The target is a putative DNA-binding protein of phage origin, found in bacteria, and the chain shown may be just one domain of it.

Target sequence: MKMANTPRKDIRILRFPEVIRKTGLSRSELYSRVRSGEFPGKVPLGRRTVGFVEREVDDYLSDLIQRERNQPNLERA

The starting binder has 88 residues: DDDVDKEFKKQLIELFKKIKKLEWSKEQKKEIDDFLGYAEQDGVYADEMLEMLKTMKKFLKDKEDDKKGREILKEVEELKREVEEEAQ

Computed backbone of the complex, before any changes:
Amino acid sequence: MKMANTPRKDIRILRFPEVIRKTGLSRSELYSRVRSGEFPGKVPLGRRTVGFVEREVDDYLSDLIQRERNQPNLERA
Amino acid sequence: DDDVDKEFKKQLIELFKKIKKLEWSKEQKKEIDDFLGYAEQDGVYADEMLEMLKTMKKFLKDKEDDKKGREILKEVEELKREVEEEAQ
């Protein structure tokens, strides 16, 4: 039996400026991480536009935050 | 296929190469190289080119006293307008 079900009407696409504001990354850092595959992949939205899935960006940030908070013995040993 | 955006991308890459020839700090050279490397990939979209052109303008504000820098800035602004017009 499947429980749906928070309705998900809300896939949200972020453009580069929104990603910069949400993540705090510089533009060059963002471009570098997108090119290397560290950052979530861009999504073509048409022939001339691209964005990022907000949930994927949020997941990336959550993982980054958890790694920084859970560095068990890396504080300047 | 889309000859207009391919031509814009070609001009974008040429502008980054011109900018790279100006004098920059090591940190700024790395940033310019990151943008140039990104621009040379397949699948660079017009809105990405617009963001890179905005970034070029910010770099070139540090070169307002340099005639070559001012000339490149005019080319950047012209390409930005052309890309914006096609995006509409």
């Amino acid at each position: 039996m499947k429980m749906a079900n928070t309705p998900r009407k809300d896939i949200r696409i972020l453009r580069f400026p929104e990603v910069i504001r949400k993540t705090g990354l510089s533009r060059s850092e963002l471009y570098s991480r997108v090119r290397s595959g560290e950052f979530p992949g861009k999504v073509p939205l048409g022939r001339r536009t691209v964005g990022f899935v907000e949930r994927e960006v949020d997941d990336y940030l959550s993982d980054l935050i958890q790694r920084e908070r859970n560095q068990p013995n890396l504080e300047r040993a | 296929d889309d000859d207009v955006d391919k031509e814009f991308k070609k001009q974008l890459i040429e502008l980054f190469k011109k900018i790279k020839k100006l004098e920059w700090s090591k940190e700024q050279k790395k940033e310019i190289d990151d943008f140039l490397g990104y621009a040379e990939q397949d699948g660079v979209y017009a809105d990405e080119m617009l963001e890179m052109l905005k970034t070029m303008k910010k770099f070139l504000k540090d070169k307002e006293d340099d005639k070559k820098g001012r000339e490149i800035l005019k080319e950047v602004e012209e390409l930005k307008r052309e890309v914006e017009e096609e995006a509409q």

The site has two parts. A helical face of the target presents F16, R27, S28, Y31, V34 and R35, and beside it a stretch of loop and strand runs from K42 to V50, including R47 and R48. The surface is strongly basic, with aromatic and aliphatic patches between the charges. The binder lays F35 and Y38 of helix 2 against the helical face, while Y45 and the beginning of helix 3 meet the loop and strand.

All structures and effects on binding described here come from computational prediction, not from measurements at the bench. Each step mutates the best design so far, the template, and is compared with it.

## Step 1: E48F

Following E48F, the binder is predicted to hold the target less tightly. In the template, E48 of helix 3 lies against target F16 and V50 and forms a salt bridge with K42. Phenylalanine might suit the two hydrophobic neighbours, but it is bulkier and cannot pair with the lysine. The variant has no reliable docked position, so this explanation is an inference from the template.

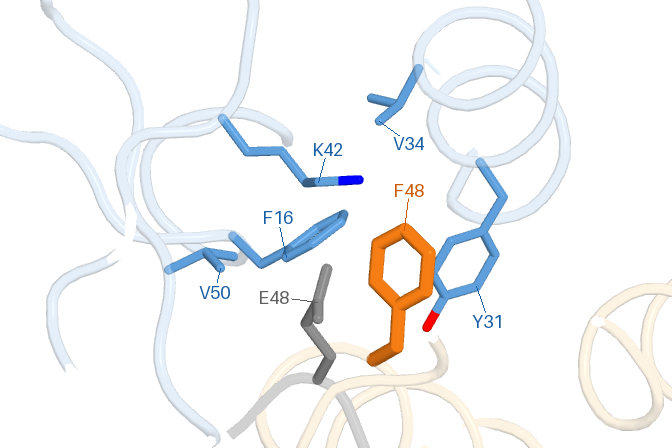
E48F beside target F16, Y31, V34, K42 and V50, with the old side chain gray, the new one orange and target residues blue. Here and below, any dashes link polar atoms that lie close in one sampled model; the discussion ignores those that don't recur across predictions.

## Step 2: Y38R

Y38R seems to diminish predicted affinity. The binder's tyrosine rests against target Y31 and V34 and hydrogen-bonds to K42. Arginine replaces that ring with a flexible, positive side chain on an already positive surface, which plausibly explains why the modelled placement becomes uncertain. The starting design remains the template.

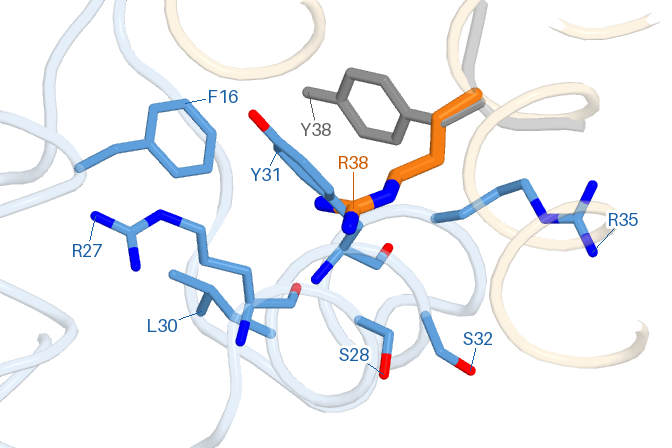
Y38R laid onto the earlier design's pose, near target R27, Y31 and R35.

## Step 3: E51D and M52L

The E51D/M52L variant behaves as an improved binder in the model. Both positions are in helix 3. E51 makes a salt bridge with target R27; the shorter aspartate keeps it, sits snugly against the arginine and adds a hydrogen bond to target Y31. Leucine preserves the contact that M52 makes with Y31. The visible gains are at position 51, but the two mutations arrive together and neither can be credited alone. Both enter the template.

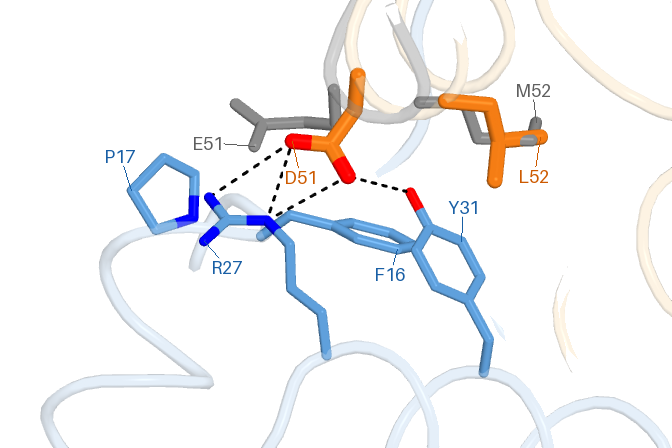
E51D and M52L with target F16, P17, R27 and Y31.

## Step 4: L52D and E86D

Following L52D and E86D, the binder is expected to bind far less tightly, and it cannot be docked with confidence. L52 offers a hydrophobic surface to target Y31, whereas E86, in helix 4, only grazes target R47 and R48. Putting a charge against the aromatic ring looks the likelier problem, although the pair does not separate the two effects.

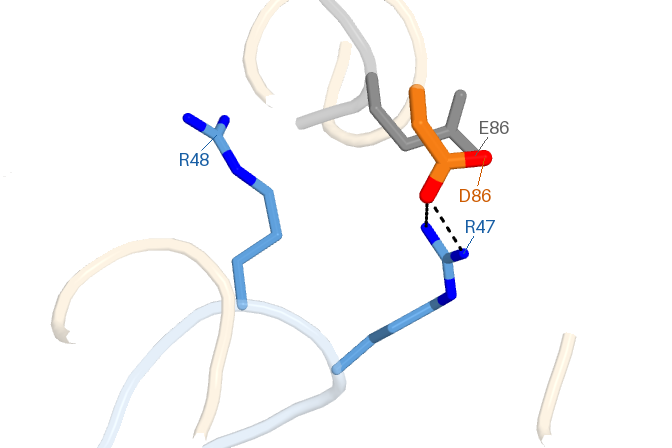
E86D near target R47 and R48.

## Step 5: Y38M

Y38M seems to diminish computed affinity sharply, leaving no dependable model of the complex. Methionine is hydrophobic and could in principle cover target Y31 and V34, but it lacks the tyrosine's flat ring and hydroxyl. Taken with Y38R, this suggests that the position depends on the shape of tyrosine, and that avoiding positive charge is not enough.

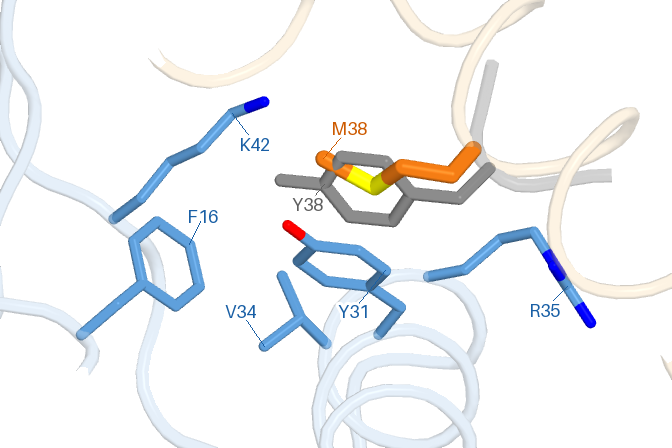
Y38M among target F16, Y31, V34, R35 and K42.

## Step 6: D47Y

Variant D47Y behaves as a compromised binder in the prediction. D47, near the start of helix 3, forms a salt bridge with target R15, touches T49 and hydrogen-bonds to the backbone of V50. Tyrosine keeps the T49 contact and a backbone-to-backbone hydrogen bond with target R48, and leans against that arginine, but it loses the links to R15 and V50. A new hydrogen bond from binder T55 to target R27 does not compensate. The large ring is probably ill suited to bonding with the strand's edge.

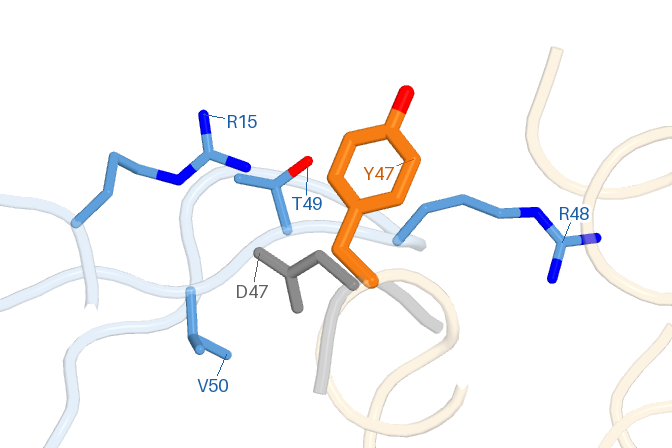
D47Y with target R15, R48, T49 and V50.

## Step 7: D47E and E48V

Following D47E and E48V, predicted binding is much weaker. Glutamate at 47 keeps the charge but moves it one carbon farther out, which could spoil the hydrogen bond to the backbone of target V50. Valine at 48 cannot make the salt bridge with target K42. With no trustworthy bound structure for the variant, either or both may be responsible.

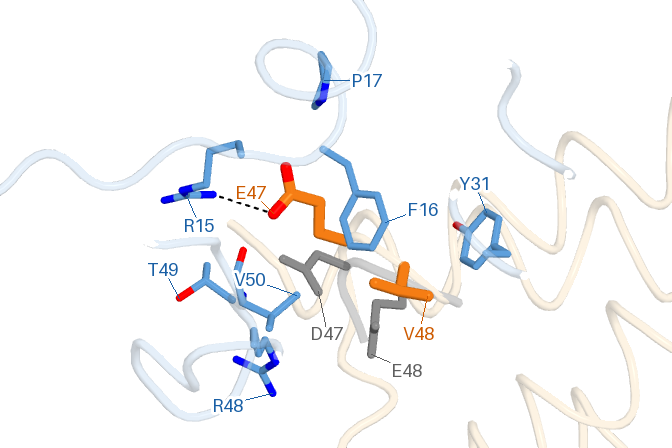
D47E and E48V near target R15, F16, R48, T49 and V50.

## Step 8: Q41N and E48T

Q41N with E48T seems to diminish modelled affinity greatly, and the binder's position becomes uncertain. Q41, in the loop after helix 2, lies along target R35, and asparagine has less reach. Threonine at 48 is polar but short and uncharged, so it cannot replace the ion pair with target K42. That fits the earlier substitutions of E48, though Q41N may contribute too.

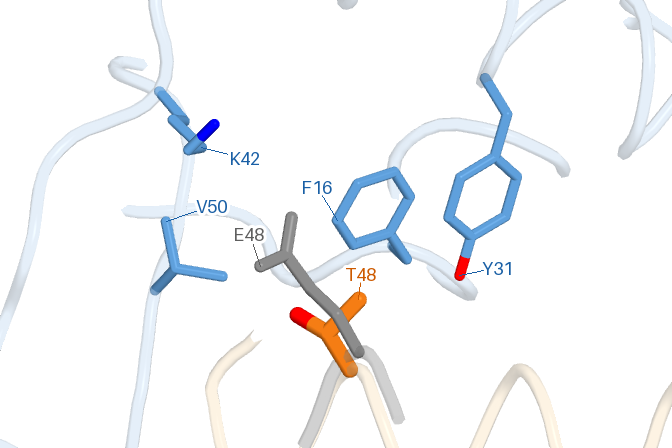
E48T with target F16, Y31, K42 and V50.

## Step 9: E31Y and Y38D

The E31Y/Y38D variant behaves as a severely compromised binder in the model, with no convincing docking. The binder's E31 touches target S28, and tyrosine adds considerable bulk there. Aspartate at 38 suits the target's overall charge but removes the ring that covers target Y31 and V34. The earlier single mutations make Y38D the natural suspect, while the effect of E31Y is unresolved.

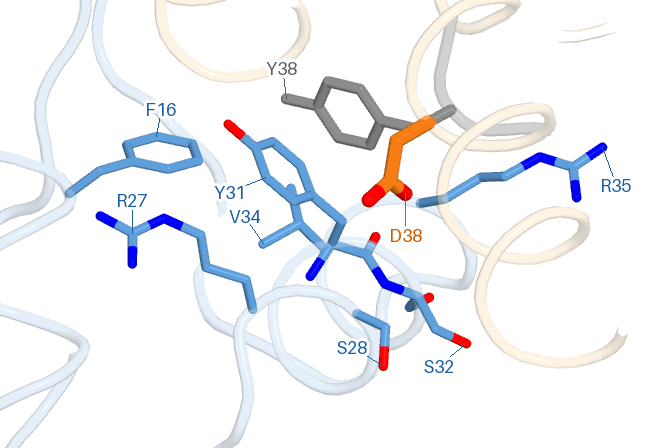
Y38D laid onto the earlier design's pose, near target Y31, V34 and R35.

## Step 10: F35W

Following F35W, the binder is predicted to bind less tightly. Tryptophan meets the same target residues as phenylalanine: R27, S28 and Y31. Around it, however, binder E31 loses contact with S28 and L52 no longer rests on Y31, while D51 settles against that ring. The larger indole appears to disturb its neighbours without reaching any new partner.

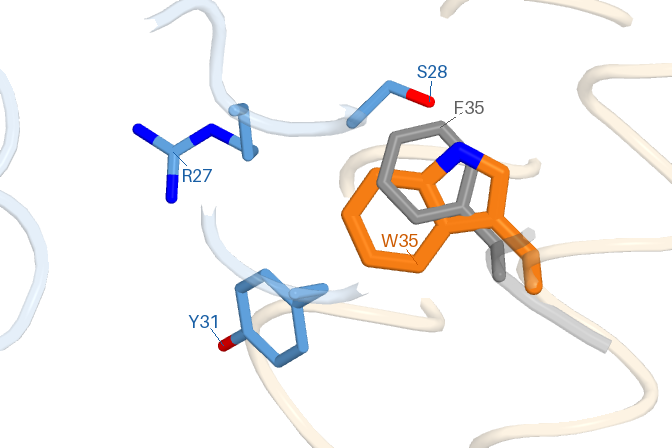
F35W against target R27, S28 and Y31.

## Step 11: Q41L

Q41L seems to cause a large drop in predicted affinity. Glutamine lies against target R35 and presents a polar amide near its charged end, whereas leucine is branched and entirely nonpolar. That mismatch may matter, but one contact does not fully explain so large an effect, and the variant gives no reliable complex to inspect.

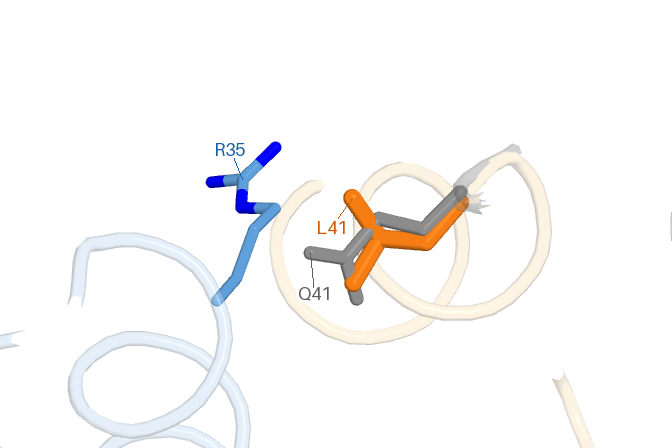
Q41L beside target R35.

## Step 12: D1S and D47S

The D1S/D47S variant behaves as an improved binder in the calculation. The binder's D1 only brushes target R47, and S1 has no consistent partner. S47 gives up the salt bridge with target R15 but keeps the T49 contact and the hydrogen bonds to the backbones of R48 and V50. Elsewhere, binder Y38 gains contact with target R35, and T55 with R27.

The R15 salt bridge is evidently dispensable here. Comparison with D47Y suggests that position 47 needs a small side chain able to bond to the V50 backbone, although the gain cannot be assigned to either serine alone. Both are carried forward.

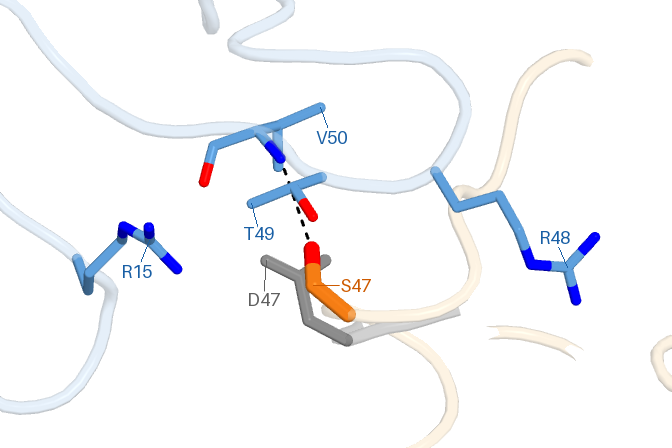
D47S with target R15, R48, T49 and V50.

## Step 13: K54N

Following K54N, the binder is expected to bind more tightly. Neither lysine nor asparagine at this helix 3 position touches the target consistently, and binder D34 even loses a contact with target S32, so the contacts do not explain the gain. Removing a positive charge from a binder that faces a basic surface may help at longer range. N54 joins the template.

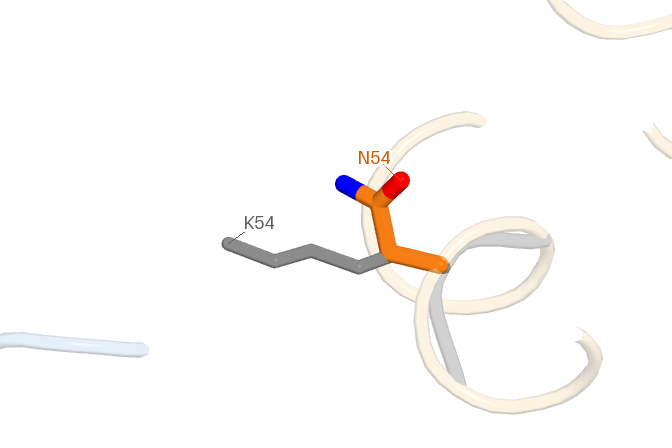
K54N, with no target residue close enough to be drawn.

## Step 14: T55G

T55G seems to enhance predicted affinity. Threonine rests against target R27, which glycine scarcely reaches, and the gains appear elsewhere. Binder D34 now hydrogen-bonds to target S28, while D51 contacts F16 and adds a backbone hydrogen bond to Y31. Binder Y38 loses its contact with target R35 and its hydrogen bond to K42.

Glycine usually costs helix stability, but here removing the side chain may let helix 3 sit closer to the target. G55 is kept in the template.

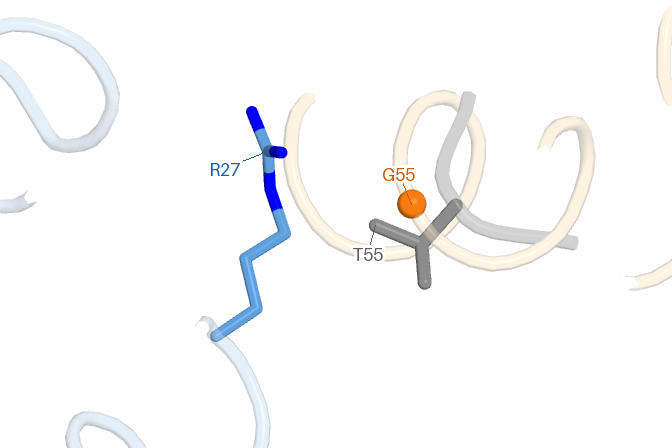
T55G next to target R27.

## Step 15: E31Q and G55A

The E31Q/G55A variant behaves as a much poorer binder in the model. Q31 still touches target S28, and A55, like glycine, hardly meets R27. However, binder D34 loses its hydrogen bond to S28, and D51 and L52 lose their backbone hydrogen bonds to target Y31. Y38 recovers its bond to target K42 and D51 lies against Y31, to little avail.

This partly reverses the previous step, as though even a methyl at 55 props the helix away. E31Q also removes a negative charge, so alanine cannot take the blame alone.

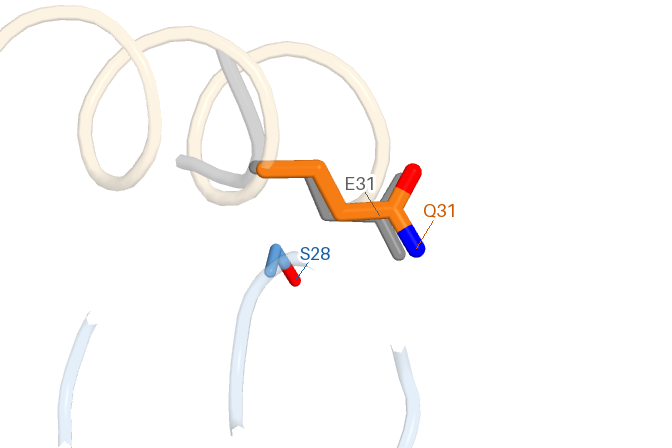
E31Q beside target S28.

## Step 16: A46Q and M56L

Following A46Q and M56L, predicted binding is far weaker. Q46, at the start of helix 3, keeps alanine's contact and backbone hydrogen bond with target R48, and position 56 has no regular target partner before or after. Yet R48 loses its salt bridge with binder D5 and its hydrogen bond to the backbone of V83. The longer glutamine may displace the arginine from these partners, though L56 could also act through the binder's own fold.

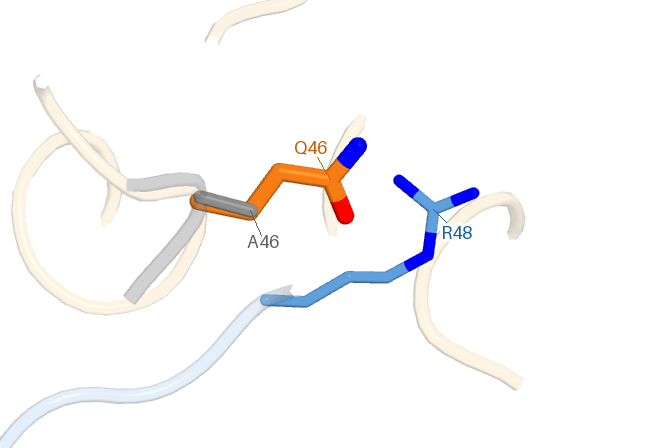
A46Q against target R48.

## Step 17: Y38L and E86L

Y38L with E86L seems to diminish computed affinity severely, and no credible docking remains. Leucine at 38 is hydrophobic but cannot reproduce the broad ring against target Y31 and V34. Because the template's Y38 no longer bonds to target K42, the ring looks more important than the hydroxyl. However, E86 now lies against target R48 and makes a backbone hydrogen bond to it, so losing this acidic neighbour may also be costly.

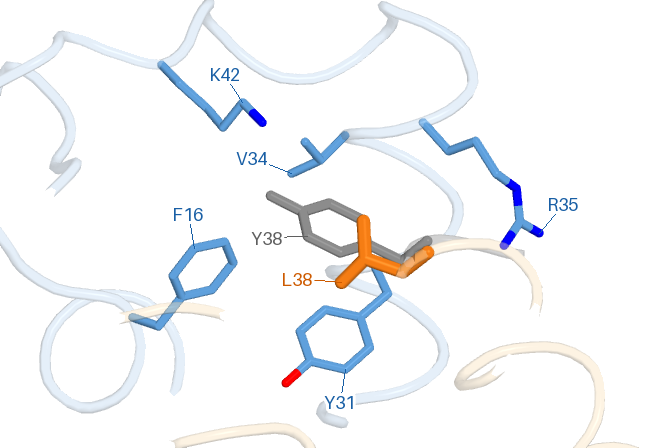
Y38L among target F16, Y31, V34, R35 and K42.

## Step 18: E48V and A87Y

The E48V/A87Y variant behaves as a badly compromised binder in the prediction, and its placement is unreliable. Valine again removes the salt bridge with target K42, while tyrosine adds bulk in helix 4, where A87 just skims target R48. The two effects are not separated, but every variant lacking E48 has fared worse than its template.

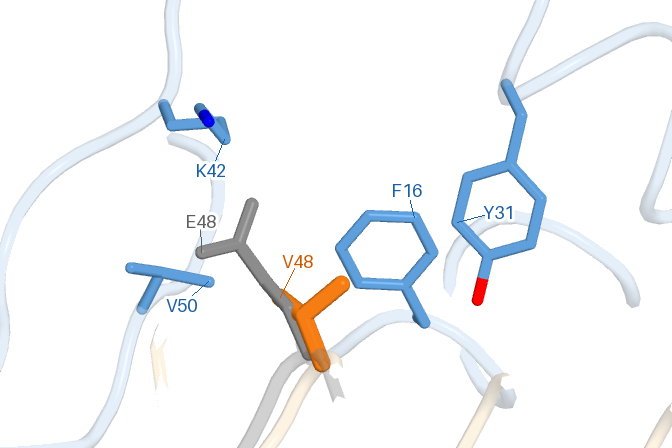
E48V with target F16, Y31, K42 and V50.

## The resulting design

The best design is the template from step 14, carrying D1S, D47S, E51D, M52L, K54N and T55G. It is predicted to bind far better than the starting design, with a confidently modelled interface.

Final sequence: SDDVDKEFKKQLIELFKKIKKLEWSKEQKKEIDDFLGYAEQDGVYASEMLDLLNGMKKFLKDKEDDKKGREILKEVEELKREVEEEAQ

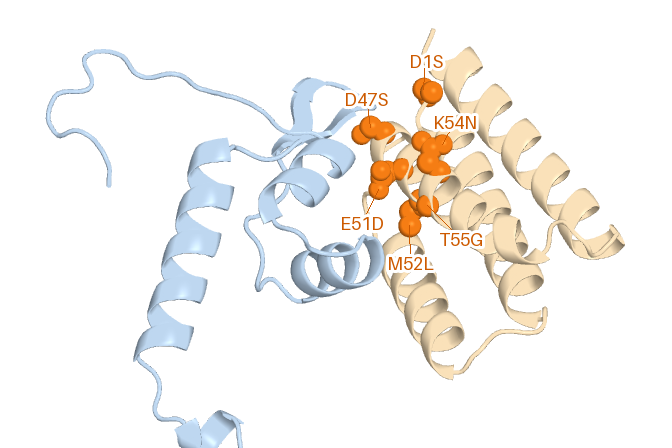
The final complex, with the target pale blue, the binder pale orange and side chains that differ from the start as orange spheres.

## What this target wants

On the helical face, the predictions favor a snug hydrophobic cover for target Y31, built from binder F35, Y38 and L52. Phenylalanine does better than tryptophan at 35, no tested replacement matches tyrosine at 38, and 52 probably needs to stay nonpolar. Nearby, glutamine at 41 is preferred to leucine against target R35. Glycine is favored at 55, apparently because it leaves room for the hydrogen bonds to target S28 and Y31.

They also favor acids placed against particular positive charges: binder E48 with target K42, D51 with R27, D5 with R48 and D2 with R47. Along the loop and strand, binder Y45 makes extensive contact, although it is never varied. Small residues follow it, with A46 and S47 bonding backbone to backbone with target R48, and the serine also reaching the backbone of V50.

The changes to avoid, on these predictions, are added bulk at 35, 46, 47 or 55, loss of the ring at 38 or the acid at 48, and positive charge at 38 or 54. The evidence at 46 comes only from a paired mutation. Negative charge alone does not appear sufficient, since the favored designs use it where it meets a partner and keep uncharged side chains over the hydrophobic patch around Y31.